The starting design is a nanobody that, as modelled, lays CDR3 along a strand of a Mycoplasmopsis thioredoxin and rests CDR2 against the neighbouring helix.

Target: MFQEINTDEFKQNVLPNNKGKFILVFHALWCPPCRQFKNPLTELAEKDGVQVYRINVDENPSLAAEYRVSSIPAWFIYNNGEVAYNGGGYLPYEEIKKVFDSVK

Starting nanobody: QVQLVESGGGLVQAGGSLRLSCAASGRTDSIGSVGWFRQAQGKEREFVATIGWIIDRTYYTNSVKGRFTISRDDATNTVYLQMNSLKPEDTAIYYCAASRSYFPSEDIREEQFDYWGQGTQVTVSS

The predicted pose of the binder on its target:
Amino acid sequence: MFQEINTDEFKQNVLPNNKGKFILVFHALWCPPCRQFKNPLTELAEKDGVQVYRINVDENPSLAAEYRVSSIPAWFIYNNGEVAYNGGGYLPYEEIKKVFDSVK
Amino acid sequence: QVQLVESGGGLVQAGGSLRLSCAASGRTDSIGSVGWFRQAQGKEREFVATIGWIIDRTYYTNSVKGRFTISRDDATNTVYLQMNSLKPEDTAIYYCAASRSYFPSEDIREEQFDYWGQGTQVTVSS
Repeated sequence: MFQEINTDEFKQNVLPNNKGKFILVFHALWCPPCRQFKNPLTELAEKDGVQVYRINVDENPSLAAEYRVSSIPAWFIYNNGEVAYNGGGYLPYEEIKKVFDSVK
Repeated sequence: QVQLVESGGGLVQAGGSLRLSCAASGRTDSIGSVGWFRQAQGKEREFVATIGWIIDRTYYTNSVKGRFTISRDDATNTVYLQMNSLKPEDTAIYYCAASRSYFPSEDIREEQFDYWGQGTQVTVSS
């Protein structure tokens, strides 16, 4: 499932209740590579059943700062309540899937 | 915890070649990127090359492009730096470093790396 969420939703609902594996992505509307990244992320959610959460940095600046987001898209793969792998920039579906599947 | 052990340094004449190795052990499943840095005597440590641990993408500082090649052997968790056409200016201690993050650009800073090897000396004589 692909969901746009805010800081409160992430901290109060997602992070405490999701002990599995998911991907958190920081983006902005002015960011062309972020818009392109939506397609690979949608594929990941639809084809592989991955939980994808997306946070707009203009609307959630404190959360972006907490994660030290300096460029977007920035992405964080969680496993068991902790960041297990992170990176940045656009990746095509095959590459972001390979990374996601490597987290155990 | 990730442990990094460099090897392959030594003395070589200008124009020669060396291959550095960086063997990673410990929690290698947490590595996002591996890179090489170098520090010449009296200079700041500088970025040389980086490679993604999962994502097969490489980046180089301008002064080594076309001469150095970074590569990875997944079976042995080892990263290599093949250094060709060596110059006296390449003389430095070469450090292997690992980060838990994947970096998508040549704008690589040493503060982005969490684990460091002890370094291996490369000396290029004229």

Numbering is sequential along each chain, not an antibody scheme. In CDR3, Ser101 and the backbone of Tyr102 hydrogen-bond to target Asn86, while Pro104 lies on target Gly88. In CDR2, Ile54 and Ile55 cover a largely hydrophobic patch, and Arg57 forms a salt bridge with target Glu95. Every structure and effect on binding here is a prediction model's presumably reasonable guess, not a measurement. Each variant is compared with the template, the best design up to that point.

R100V scores below the starting design. CDR3's Arg100 only grazes target Tyr85 and Asn86, yet with valine the model cannot place the nanobody confidently. Such faint contact doesn't explain the loss.

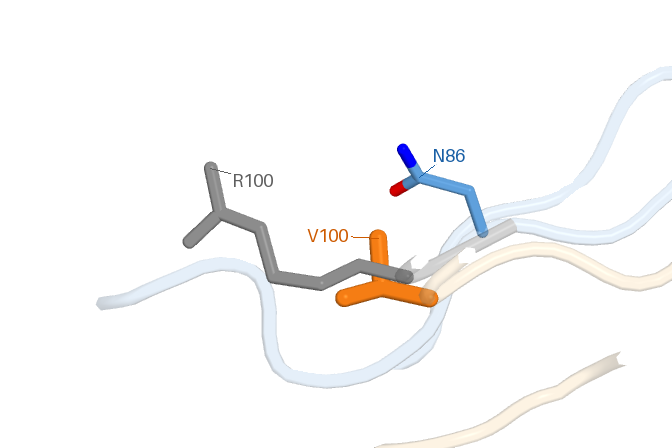
R100V near target Asn86, with the old side chain gray, the new one orange and target residues blue. These views use one predicted model apiece and draw its polar contacts as dashes; the description keeps to bonds found in a majority of the models.

P104L is a predicted loss. The proline sits on target Gly88, and leucine leaves no reliable pose. A glycine presents essentially bare backbone, so there may be little room for a larger side chain above it.

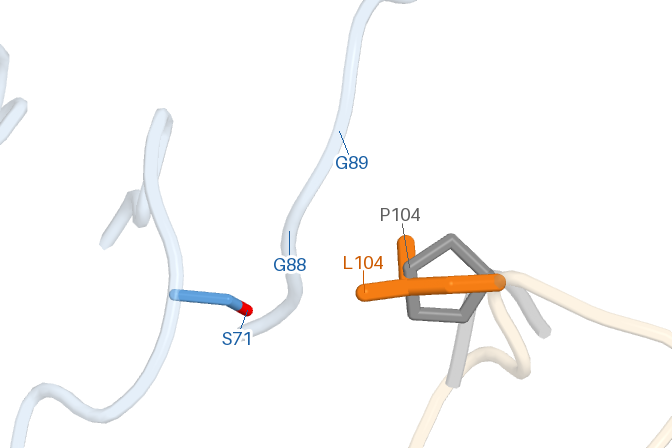
P104L beside target Ser71, Gly88 and Gly89.

I54H+R100K+S101V+P104F also falls below the template, and the docking becomes uncertain. It puts a polar ring where Ile54 packs on target Tyr85, Lys98, Val99 and Ser102, removes the hydroxyl of binder Ser101 and adds bulk over target Gly88. Any of the swaps could be responsible.

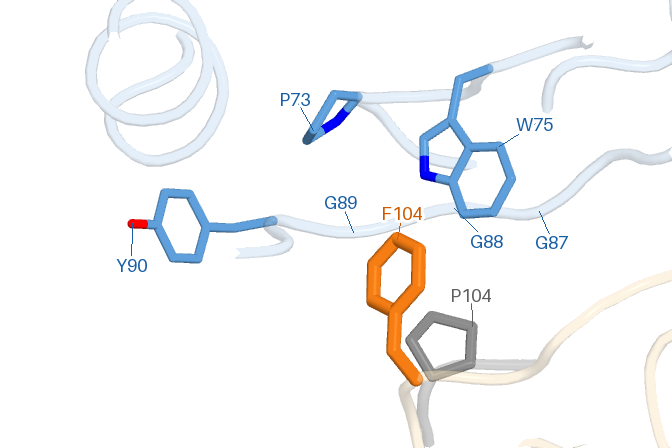
P104F, laid onto the earlier pose, with target Pro73, Trp75 and Gly87 to Tyr90.

G32N brings a predicted loss. This CDR1 glycine just brushes target Tyr85, and the asparagine version has no dependable placement. The loop may need glycine's small size or backbone freedom.

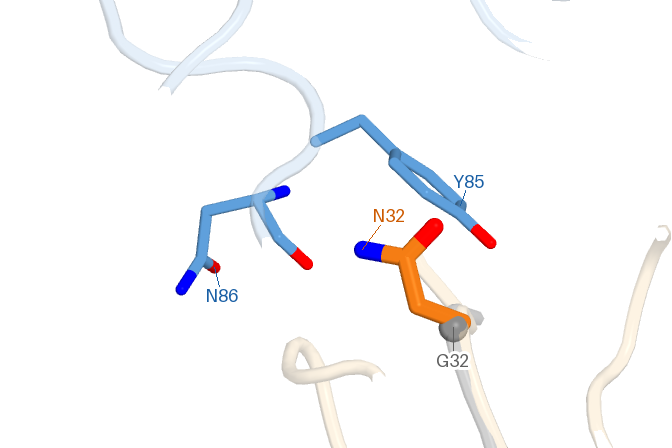
G32N, laid onto the earlier pose, near target Tyr85 and Asn86.

R57K scores below the template. Lysine keeps the charge that pairs with target Glu95, but no convincing complex emerges. Perhaps its single amine cannot reproduce the reach and geometry of arginine's guanidinium in this setting.

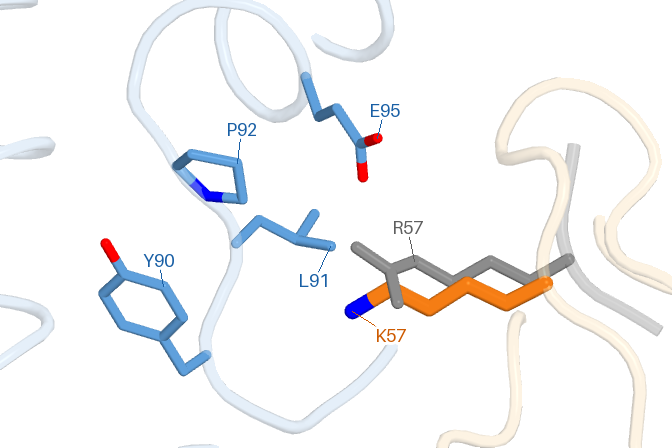
R57K with target Tyr90, Leu91, Pro92 and Glu95.

Y102H gives a predicted loss. Binder Tyr102 packs against target Trp75 and Tyr85 while its backbone pairs with Asn86; with histidine the pose is unresolved. A smaller, more polar ring probably fills that aromatic site poorly.

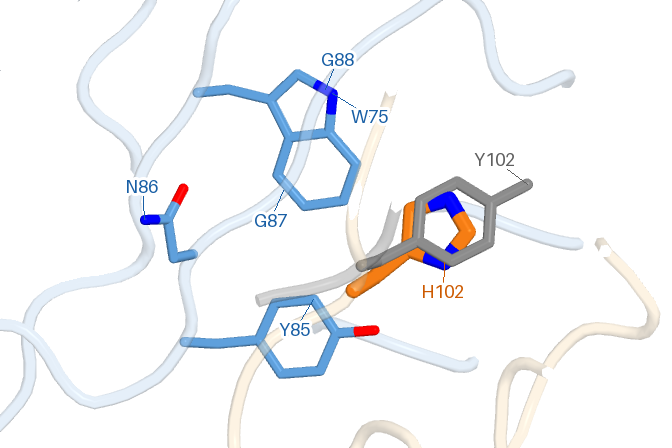
Y102H among target Trp75 and Tyr85 to Gly88.

G32P comes in below the template. Like asparagine, proline trades a faint contact with target Tyr85 for an uncertain pose. It adds bulk and restricts the backbone, so either explanation for preferring glycine still fits.

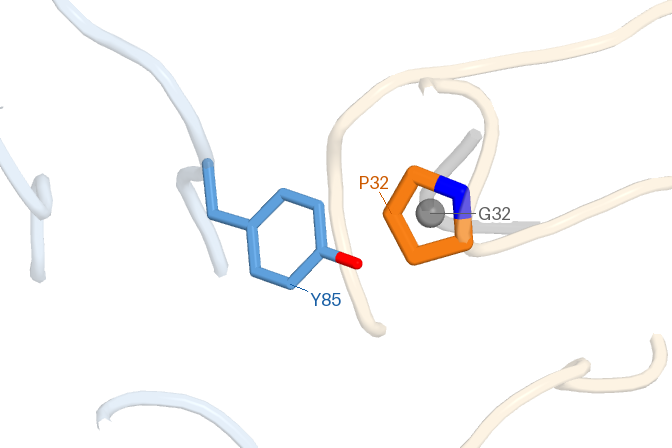
G32P next to target Tyr85.

V34M+S101V+P104F+E106G is a predicted loss, with no trustworthy pose. Binder Val34 and Glu106 make no steady target contact. The other two swaps again remove the serine's bond to target Asn86 and put a ring over Gly88, which makes them suspects, though neither is isolated.

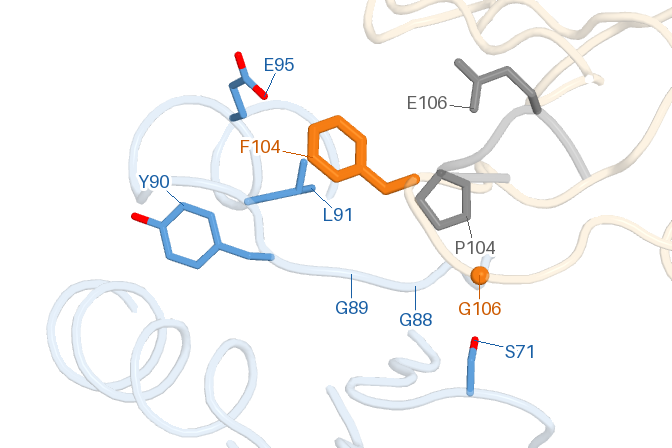
P104F and E106G with target Ser71, Gly88 to Leu91 and Glu95.

P104G is a predicted gain and becomes the template. Where proline merely packs on target Gly88, glycine makes a backbone-to-backbone hydrogen bond with it. Losing the ring frees an amide NH and probably lets the chains approach more closely. Elsewhere, binder Asp29 gains a backbone hydrogen bond to target Tyr85, Ile55 packs on target Lys98 and Ser101 on target Asn86, while Ile54 loses target Val99.

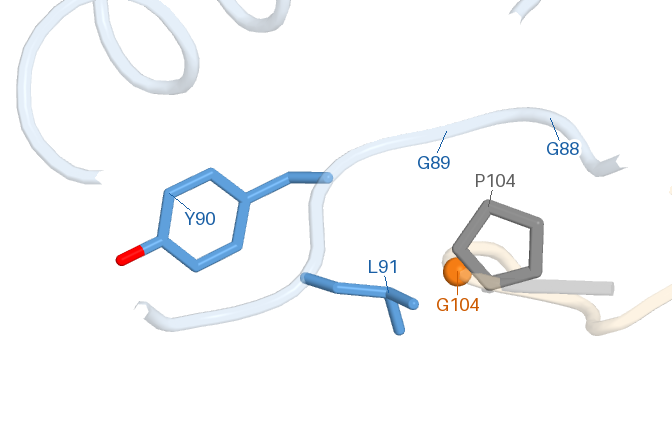
P104G, with the old binder laid onto the new pose, beside target Gly88 to Leu91.

S30R scores above the template and is kept. Serine and arginine alike only skim target Tyr85 from CDR1, so the contacts don't account for the improvement.

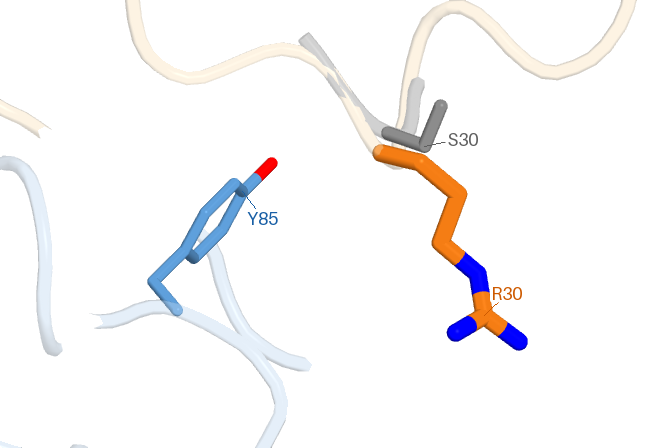
S30R near target Tyr85.

With I55V, the predicted loss is large. Ile55 nestles among target Leu91, Glu95, Lys98 and Val99, and valine, just one carbon smaller, yields no confident placement. With its present neighbours, CDR2 seems to rely on that extra packing.

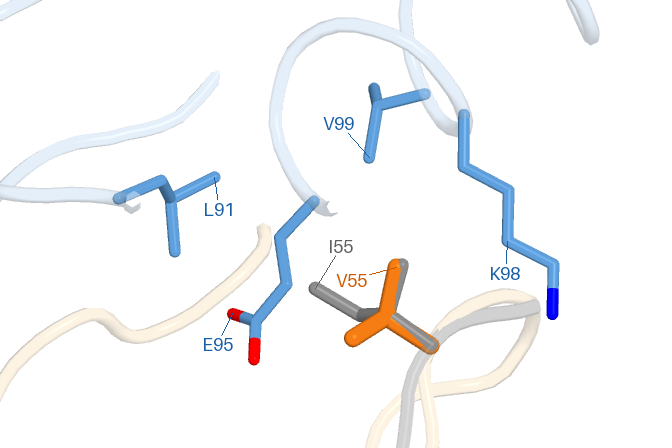
I55V facing target Leu91, Glu95, Lys98 and Val99.

I31L+I55V+R57I+Q112N scores above the template, and all four swaps go forward. Binder Leu31 makes a backbone hydrogen bond to target Tyr85, where isoleucine hardly touched, and Asp29's bond disappears. Val55 holds only target Leu91 and Glu95. Ile57 gives up the salt bridge and just grazes target Leu91 and Pro92, but binder Asp56 gains a backbone hydrogen bond to Glu95. Position 112 stays out of contact.

Binder Ile54 now packs on target Tyr85, and Tyr102 trades target Tyr85 and Val99 for Leu91. No swap can take sole credit, but the valine that costs so much alone is tolerated in this company, and the salt bridge proves dispensable.

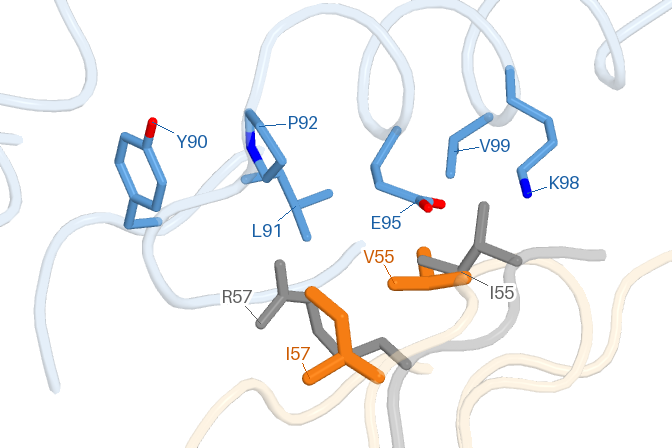
I55V and R57I with target Tyr90 to Pro92, Glu95, Lys98 and Val99.

R30K+I54L+S101V+G104S scores far below the template. Contacts thin out at every site. Binder Leu54 keeps target Tyr85 but loses the packing on Lys98 and Val99 and a backbone bond to Lys98. Lys30 no longer reaches the target's last residues. Val101 packs on target Asn86 without a hydrogen bond, and Ser104 loses the backbone pairing with target Gly88. The blame cannot be divided among them.

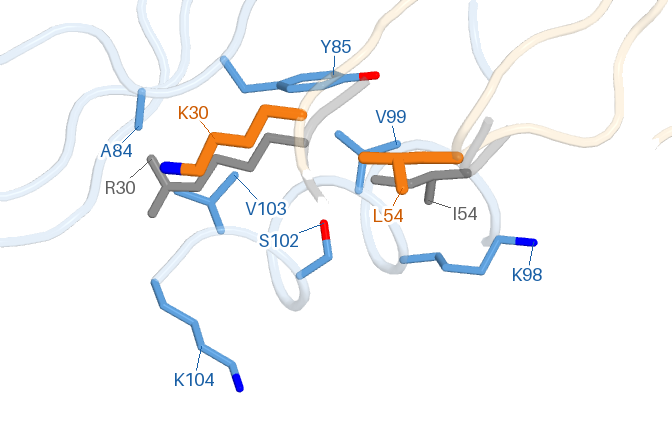
I54L and R30K with target Ala84, Tyr85, Lys98, Val99 and Ser102 to Lys104.

Y102N produces a large predicted loss. Binder Tyr102 by now packs on target Trp75 and Leu91 and pairs its backbone with Asn86 and Gly88. Asparagine could in principle make the same backbone bonds, yet no reliable pose survives. As with histidine, this suggests the large ring is what seats the loop.

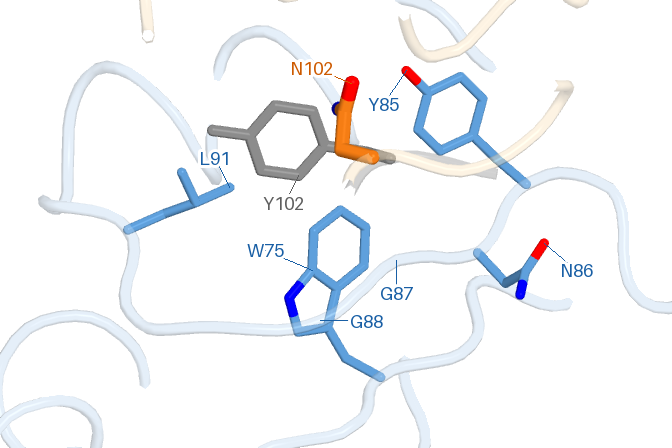
Y102N, laid onto the earlier pose, with target Trp75, Tyr85 to Gly88 and Leu91.

S101T+F103Y delivers a predicted gain and is the new template. Binder Thr101 packs on target Asn86 and Gly87 in place of serine's hydrogen bond, and Tyr103 rests on target Gly88, which phenylalanine only brushed. The pose shifts: binder Ile54 leaves target Lys98 for Ser102 and Val103, Val55 picks up Lys98, and Leu31 loses its bond to target Tyr85.

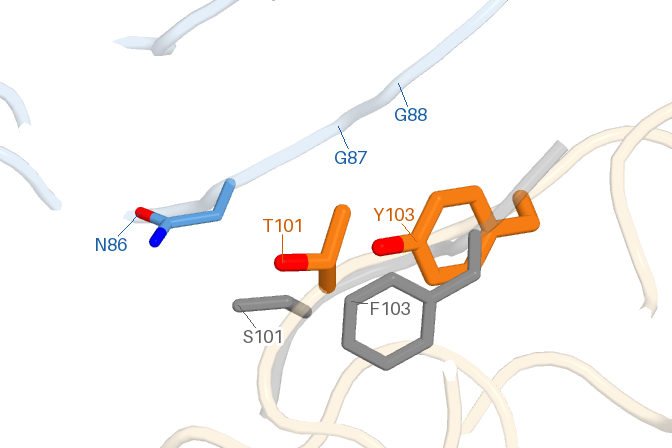
S101T and F103Y along target Asn86, Gly87 and Gly88.

Y103F scores about level with the template, so tyrosine stays. Either ring packs on target Gly88, and the hydroxyl appears to add little. Because this reverses half of the previous pair, it points to Thr101 as the likely source of that gain, perhaps through its added methyl group.

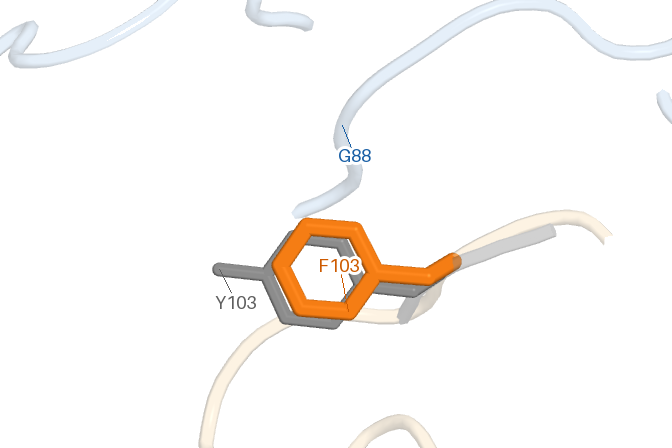
Y103F over target Gly88.

G104K lands far below the template. Binder Gly104 now only skims target Gly88, Tyr90 and Leu91, yet lysine leaves the complex without a credible pose. As with leucine earlier, a long side chain probably has nowhere to go.

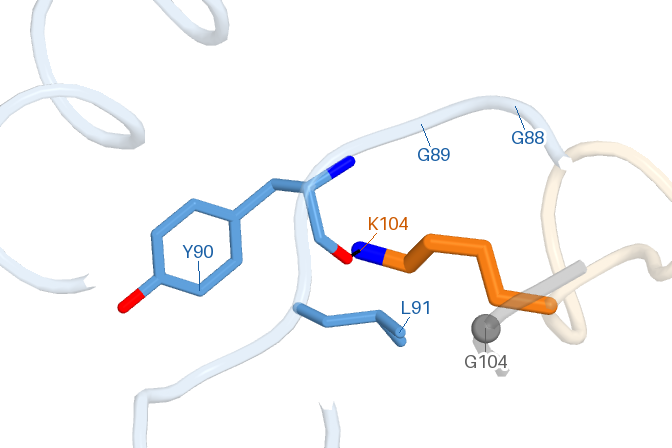
G104K beside target Gly88 to Leu91.

The best design is therefore the S101T+F103Y variant, carrying S30R+I31L+I55V+R57I+S101T+F103Y+P104G+Q112N in all. It scores far above the start, and its interface is confidently predicted.

Final nanobody: QVQLVESGGGLVQAGGSLRLSCAASGRTDRLGSVGWFRQAQGKEREFVATIGWIVDITYYTNSVKGRFTISRDDATNTVYLQMNSLKPEDTAIYYCAASRTYYGSEDIREENFDYWGQGTQVTVSS

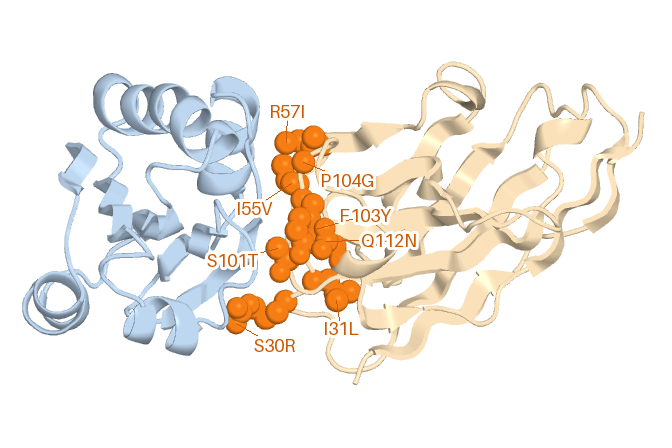
The final complex, with the target pale blue, the binder pale orange and side chains that differ from the start as orange spheres.

The predictions favor a binder that pairs backbone to backbone with the target's Asn86 to Gly88 strand and anchors a large aromatic beside it. Binder Tyr102 does both, packing among target Trp75, Tyr85, Leu91 and Val99. Around it they favor threonine at 101, either tyrosine or phenylalanine at 103 lying over target Gly88, and glycine at 104.

On the helix side, they favor branched hydrophobic residues in CDR2: Ile54 on target Tyr85, Ser102 and Val103, Val55 on target Lys98 and Val99, and Ile57 on target Glu95 and Lys98. Binder Tyr59 hydrogen-bonds to Glu95, with no salt bridge needed. At the edge, CDR1's Arg30 packs on target Ala84 and bonds to its backbone.

The changes to avoid, by these predictions, are a smaller polar residue at binder position 102, bulk at 104, and replacing Gly32 or Arg100 merely because they touch so little. Even conservative single swaps at 55 and 57 can unsettle the modelled complex, so those positions are best judged together with their neighbours.